Ranking antibody variants against a bacterial DUF4440 domain-containing protein

The target is a bacterial DUF4440 domain-containing protein: MENNKEVQILEAEELLCKAMLESDTISLDKLLSSNLIFTNHLGQILGKKDDLEAHKSGLLRISHISVEDQQIKLQQDTAVIFAKVTINGNYDGNPANGTFRFTRVWQNTEGNHWEVIAAHSSLMTV

The starting antibody Fv, numbered sequentially along each chain, is: VH: QVQLVQSGAEVKKPGASVKVSCKAFGYISIKQYMHWVRQAPGQGLEWVGWIYLKNGDTNYAQKFQGRVTMTRDTSISTAYMELSRLRSDDTAVYYCARSYYASSPFMIWGQGTMVTVSS VL: DIQMTQSPSSVSASVGDRVTIACRASESIGDELNWYQQRPGKAPQLLIYAADNLKSGVPSRFSGSGSGTDFTLTINSLQPEDFATYYCQQTYEPPLTFGGGTKLEIK

Predicted starting complex, target first:
């Protein structure tokens, strides 16, 4: 049923945000695909390893995440999430704050497990 | 870490009103529903109604129609349930609970607010 | 209104046992059936939604099955922390009614 998959993906999104806030690399490892391609707001291409290392090393610490204007487009076993995300944090000792438009692609795998396979963020000026 | 924190216990006399608050912490979308559920001592769960946080639309169980008012203040991420003309059989723990859609599971629950109605 | 009937109303079992709890809807609700666990003095917590989907973090010894009007919650290899009351709930149409509950007592 479409509603049940939407509930799964919304729960997965909340688990992802919780893991980022806590720098919980065990949970992040389960939620991110080994094939993840993330294009950040600077145009850099990052993978799962890059994200895990940033959290593990303490280089990245996120203190606040808020999510607005969230939309889901669900197609069978793929879900595309669109959201306005405000992030406050610290990267390498410097403030790393911003408001971003995120597009995130989740893929449902065996056993109703969802993993992020792609993401893109753009910096919002307003 | 989405969390719902409710206001403290209340003792009221018959005929009074009570207003219980439910404040959300963490990732709160205004495109979500806040439900209220009550549980009398030693009894099961009874759905009171929902409020859609985006626009304030409500749906109340018929039993409570005319006595319950649900509101929200999105600027402080807080939902409220007010029950008027209280009687002794309104004594219960009142829970708030969040769902993504009106007809979907209650993913997160508040800790409950005991409301005691006694003369 | 859609009425939800749970059985049994209570059950006593030992650690390691398999326990099955039934829930019947008064009319077809498809798969729009949820299960909640309530430990004494605590708020309910979602275990299973849409009949057979485990909420994240729920132990795999819990499972749900059924559709239409007849639904089942199964606990395999019962643990001491499973002492609680279990409620089914339909979310097919308002009012979003609950079953009467099943109290699980550990011997």

All structures and changes in binding here come from prediction, and none from measurement.

1. What does light-chain Y49N/N53H do, given that Y49 rests against target V7 and Q8 and N53 hydrogen-bonds to that same Q8? The variant comes out behind the starting design in the prediction and is dropped. It has no reliable modelled pose. Losing the ring over target V7 may be the cost, but this pair cannot separate the two substitutions.

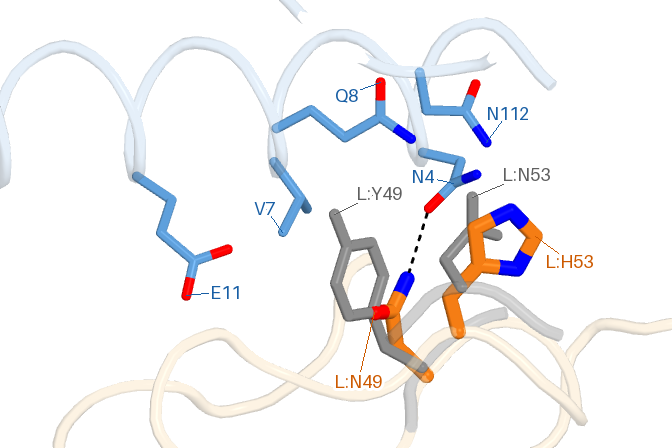
Light-chain Y49N/N53H near target N4, V7 and Q8, with old side chains in gray, new ones in orange and target residues in blue. In every panel, a dashed line is a polar contact in that particular model; some don't hold up in repeat predictions, and the text doesn't count them.

2. Light-chain S56 touches target E11 and hydrogen-bonds to it through the backbone, so how does S56Y fare? Computed binding goes up, and this becomes the best design so far. The tyrosine keeps those contacts and also reaches target L15. Its ring probably helps by covering a hydrophobic side chain that serine is too short to meet.

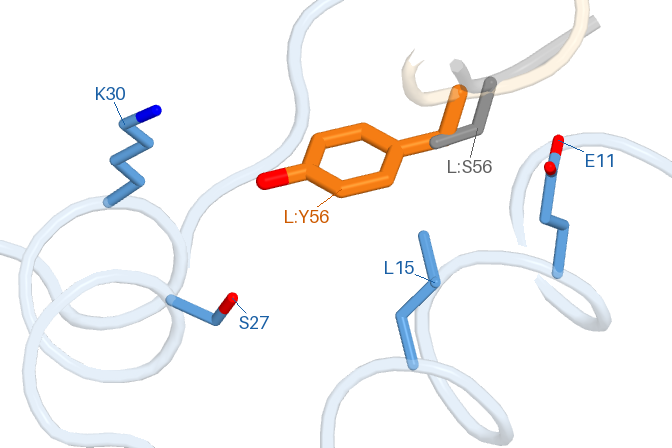
Light-chain S56Y with target E11, L15, S27 and K30.

3. What follows from heavy-chain Y100R, where the tyrosine lies against target V7 and L10 and hydrogen-bonds to target E14? The predicted effect is strongly negative, and the tyrosine stays. The variant cannot be placed on the target with confidence. Arginine could in principle pair with a glutamate, but its flexible, charged side chain is probably a poor replacement for a ring on valine and leucine.

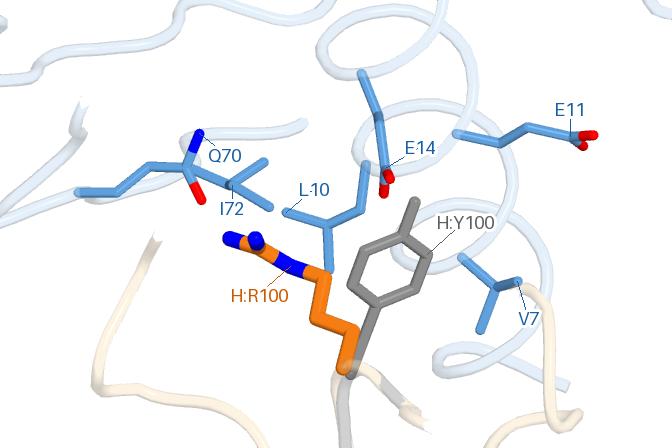
Heavy-chain Y100R laid onto the earlier pose, with target V7, L10, E11 and E14.

4. Heavy-chain S29 only grazes target V67; does S29T make a difference? Computed binding is about level, so the serine is retained. Threonine forms a hydrogen bond to the backbone of target V67, yet this brings no clear gain, perhaps because the groups involved give up similar bonds to water.

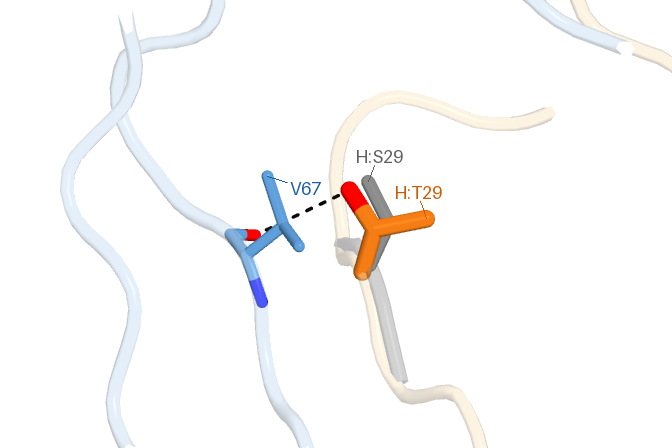
Heavy-chain S29T beside target V67.

5. How does light-chain Y49H compare, when the tyrosine in the best design so far sits on target V7? The prediction is essentially unchanged, and the substitution is not carried forward. Histidine still covers target V7 and gains a hydrogen bond to target N4, while light-chain D31 loses its own bond to that residue. A smaller aromatic ring appears sufficient, with one polar contact traded for another.

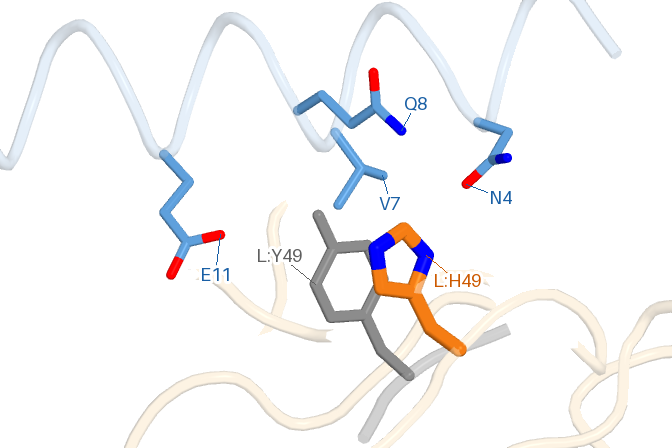
Light-chain Y49H with target N4, V7, Q8 and E11.

6. Heavy-chain Y100 contacts target V7, L10 and E14, and light-chain D31 hydrogen-bonds to target N4. What happens when heavy-chain Y100D and light-chain D31E are made together? Computed binding goes down sharply, and neither is kept. No dependable pose emerges. Aspartate removes the ring and would bring negative charge near target E11 and E14, which is a plausible cause, although the light-chain substitution may contribute too.

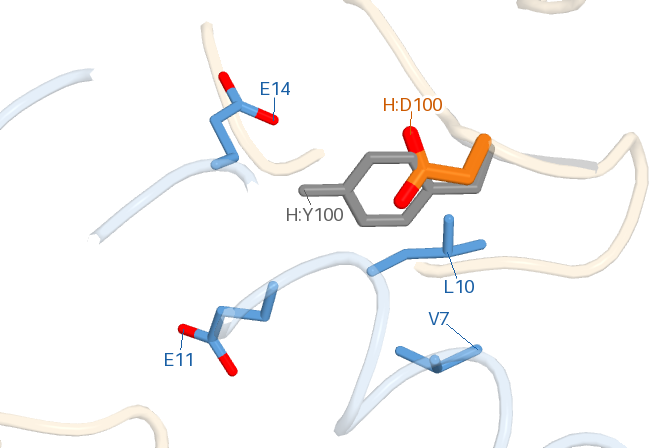
Heavy-chain Y100D laid onto the earlier pose, with target V7, L10, E11 and E14.

7. With light-chain Y49 on target V7 and light-chain Y56 on target E11 and L15, where does Y49A/Y56F land? It comes out far behind in the prediction, and both tyrosines remain. Its contacts are too uncertain to read. Phenylalanine removes only a hydroxyl, whereas alanine removes a whole ring, so chemistry points toward Y49A, though neither substitution is tested alone.

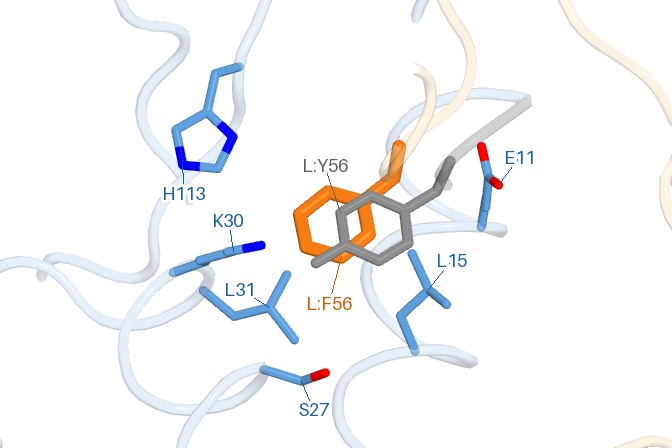
Light-chain Y56F with target E11, L15, K30, L31 and H113.

8. Heavy-chain K31 brushes target D69 and Q70, while heavy-chain K54 has no lasting contact with the target. What does K31T/K54S do? The predicted effect is negative, and the pair is set aside. There is no trustworthy pose, and the sparse original contacts do not explain the result. One possibility is that removing two positive charges weakens attraction to an acidic surface.

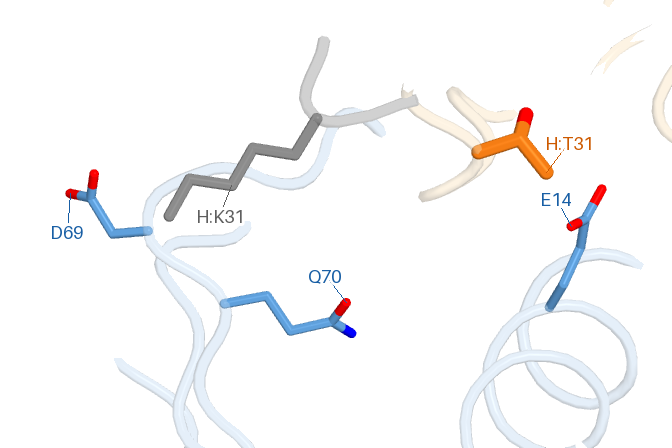
Heavy-chain K31T laid onto the earlier pose, with target E14, D69 and Q70.

9. What is the effect of light-chain Y56E, at a residue that leans on target E11 and L15 and bonds to E11 through its backbone? Computed binding drops a long way, so the tyrosine is kept. The model finds no convincing arrangement for the complex. Glutamate probably covers the target's leucine poorly and is repelled by the glutamate beside it.

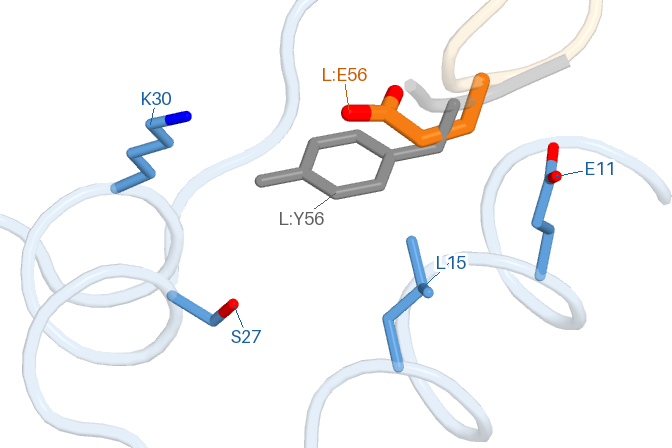
Light-chain Y56E with target E11, L15, S27 and K30.

10. How does light-chain Y49N fare on its own, replacing the ring that lies over target V7? It falls far behind the best design so far in the prediction and is discarded. Although its pose is unresolved, this variant isolates the substitution. Histidine is tolerated here and asparagine is not, which suggests that the position needs a flat aromatic surface more than a hydrogen-bonding group.

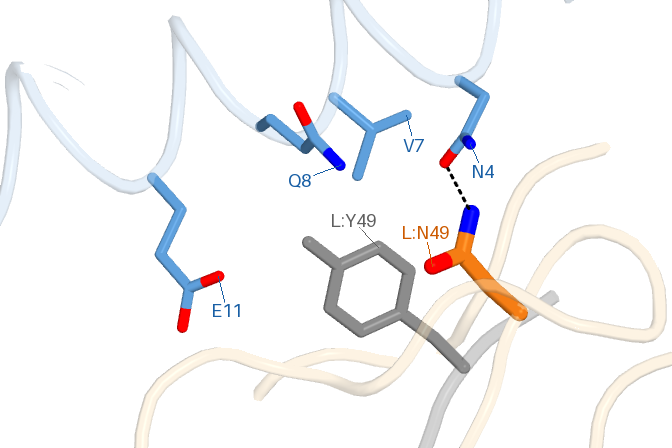
Light-chain Y49N with target N4, V7, Q8 and E11.

11. Heavy-chain S29 scarcely meets target V67, while heavy-chain Y101 spreads across target N3, E6, V7 and L10 and hydrogen-bonds to E6. What comes of S29I/Y101G? The predicted effect is large and negative, and neither substitution goes forward. No pose is secure enough to inspect. Glycine strips away a broad contact and makes the loop more flexible, which could account for the loss, but a share for the isoleucine cannot be excluded.

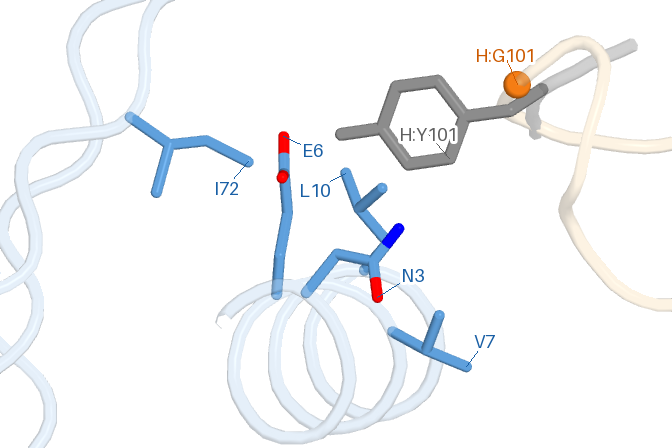
Heavy-chain Y101G with target N3, E6, V7 and L10.

12. Light-chain K55 forms a salt bridge with target E11, so what does K55L bring? Computed binding goes down steeply, and the lysine stays. The variant's position on the target is uncertain. Leucine offers a hydrocarbon surface but no charge, so it likely leaves the target's carboxylate without a partner inside the interface.

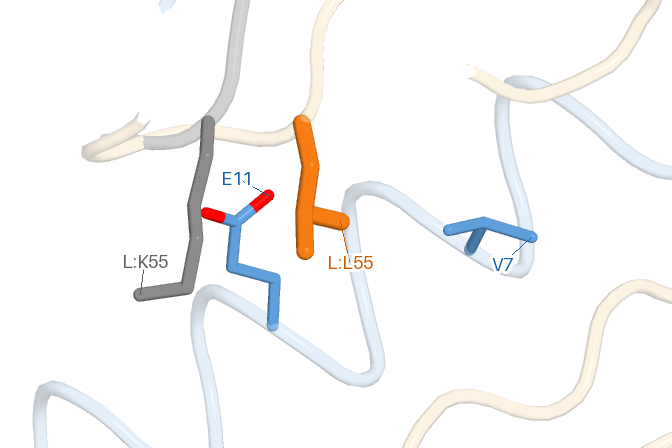
Light-chain K55L with target V7 and E11.

13. What about heavy-chain G26Q/S29N, where the glycine has no consistent target contact and the serine just skims target V67? This variant comes out far ahead in the prediction and becomes the best design so far. Heavy-chain Q26 rests on target L21 and makes a backbone-to-backbone hydrogen bond with target I65. Heavy-chain N29 lies against target V67 and hydrogen-bonds to target Q70. The first heavy-chain loop seems to gain a hold on a target strand, extending the interface beyond the helix, though the gain cannot be assigned to either substitution alone.

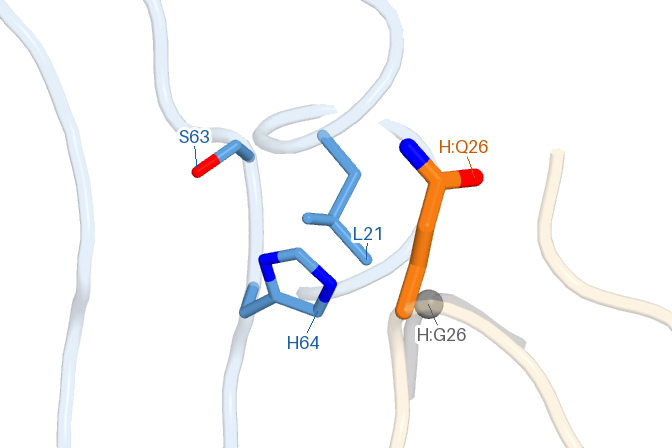
Heavy-chain G26Q with target L21, S63 and H64.

14. Does light-chain G30V alter anything, given that the glycine makes no persistent contact with the target? The predicted effect is neutral, and the glycine is retained. Valine makes no stable contact either, so its added hydrophobic surface presumably has nothing to cover.

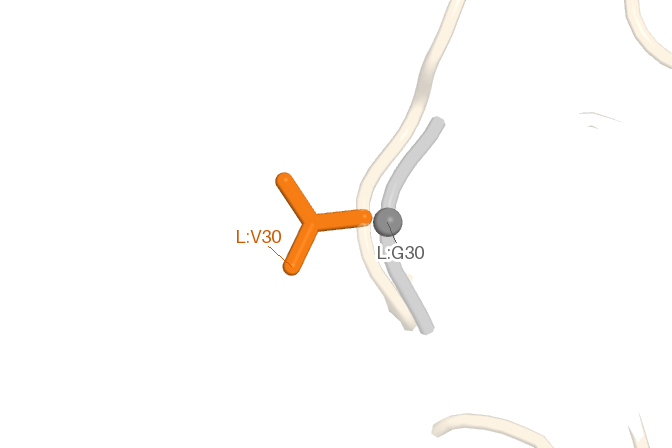
Light-chain G30V, with no target residue near enough to be drawn.

15. Light-chain Y56 now touches target L15 and holds its backbone hydrogen bond to target E11; how does Y56W compare? The two are about even in the prediction, and tyrosine remains. Tryptophan preserves those contacts and also reaches target K30, L31 and H113. Since serine and glutamate both trail tyrosine, covering target L15 with a ring may supply most of the benefit, with further reach adding little.

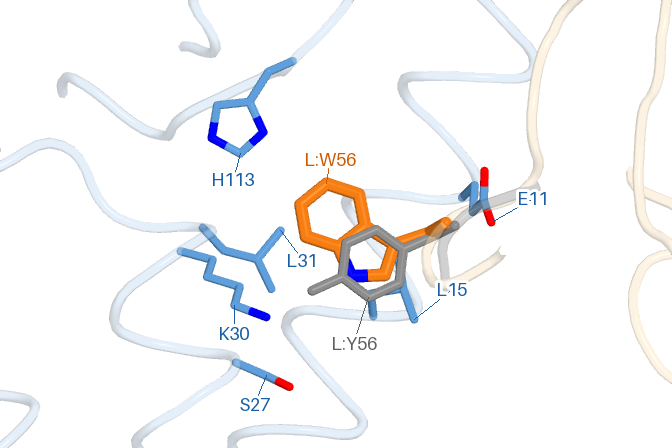
Light-chain Y56W with target E11, L15, K30, L31 and H113.

16. What does heavy-chain K31T do alone, now that the lysine hydrogen-bonds to the backbone of target Q70? The predicted effect is positive, making this the best design so far. Threonine settles against target E68, D69 and Q70. Nearby, heavy-chain Q26 gains a hydrogen bond to the backbone of target S63, heavy-chain Y27 meets target I65, and heavy-chain I30 pairs backbone to backbone with target V67. Heavy-chain Y100 loses a hydrogen bond to the backbone of target L10. The shorter side chain may let the loop lie closer along the strand. Variant 8 also contains K31T, but it lacks heavy-chain K54 and precedes G26Q/S29N, and either difference could explain its opposite outcome.

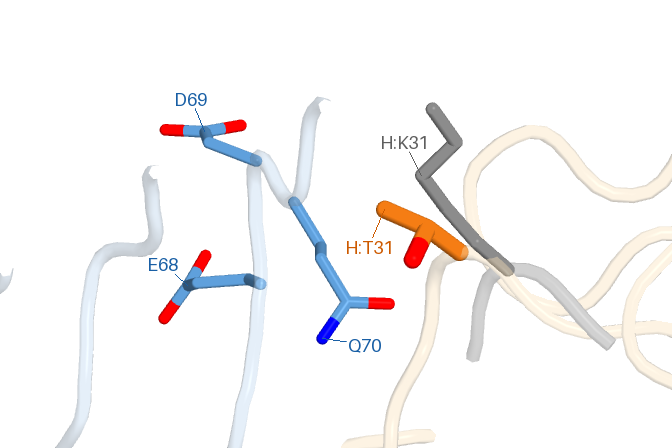
Heavy-chain K31T with target E68, D69 and Q70.

17. Light-chain A50 has only a glancing contact with target N4, so what does A50S change? Computed binding holds roughly steady, and the alanine is kept. Serine touches target N4 just as lightly, and its hydroxyl apparently finds no useful partner.

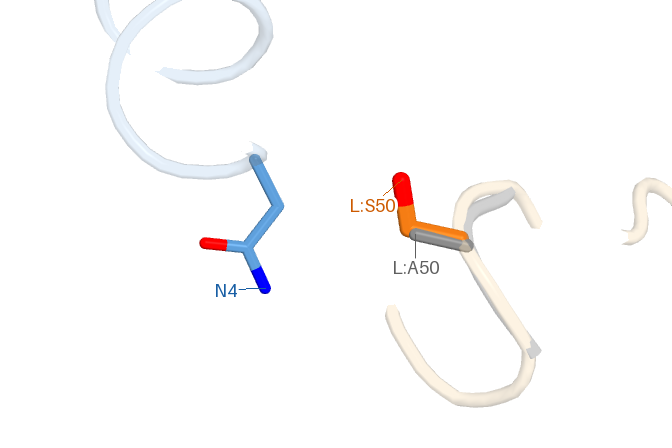
Light-chain A50S beside target N4.

The best design overall is variant 16, which carries heavy-chain G26Q/S29N/K31T and light-chain S56Y. It comes out far ahead of the start in the prediction, with a confidently modelled interface.

Its sequence is: VH: QVQLVQSGAEVKKPGASVKVSCKAFQYINITQYMHWVRQAPGQGLEWVGWIYLKNGDTNYAQKFQGRVTMTRDTSISTAYMELSRLRSDDTAVYYCARSYYASSPFMIWGQGTMVTVSS VL: DIQMTQSPSSVSASVGDRVTIACRASESIGDELNWYQQRPGKAPQLLIYAADNLKYGVPSRFSGSGSGTDFTLTINSLQPEDFATYYCQQTYEPPLTFGGGTKLEIK

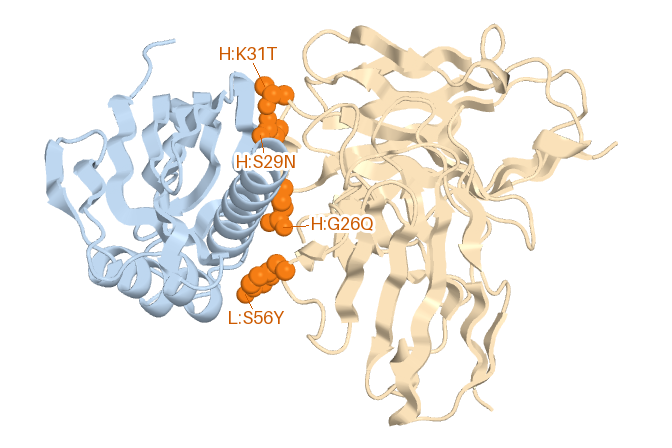
The whole final complex, with the target in pale blue, the antibody in pale orange and side chains that differ from the start as orange spheres.

Along the target helix that includes E6 through L15, the predictions favor aromatic rings over the hydrophobic side chains. Heavy-chain Y100 covers target V7 and L10 while hydrogen-bonding to target E14, and heavy-chain Y101 covers target L10 while bonding to target E6. Tyrosine or histidine serves at light-chain position 49 over target V7, and tyrosine or tryptophan at light-chain position 56 over target L15.

They also favor positive partners for the target's acidic residues. In the final model, heavy-chain R98 pairs with target E14 and heavy-chain K54 with target D69. Light-chain K55 is strongly preferred to leucine, although its earlier salt bridge to target E11 is not among the final contacts.

Along target S63 to Q70, the favored design lays heavy-chain positions 26 to 31 beside the strand, with backbone hydrogen bonds from heavy-chain Q26, I28 and I30 to target I65 or V67. Uncharged polar side chains suit this loop in the combination of Q26, N29 and T31.

The substitutions to avoid, by these predictions, are those that trade the helix-facing rings for small or charged residues, put acidic groups near target E11 and E14, or remove a charge partner. Extra bulk or a lone hydrogen bond at the margin of the interface does little for computed binding.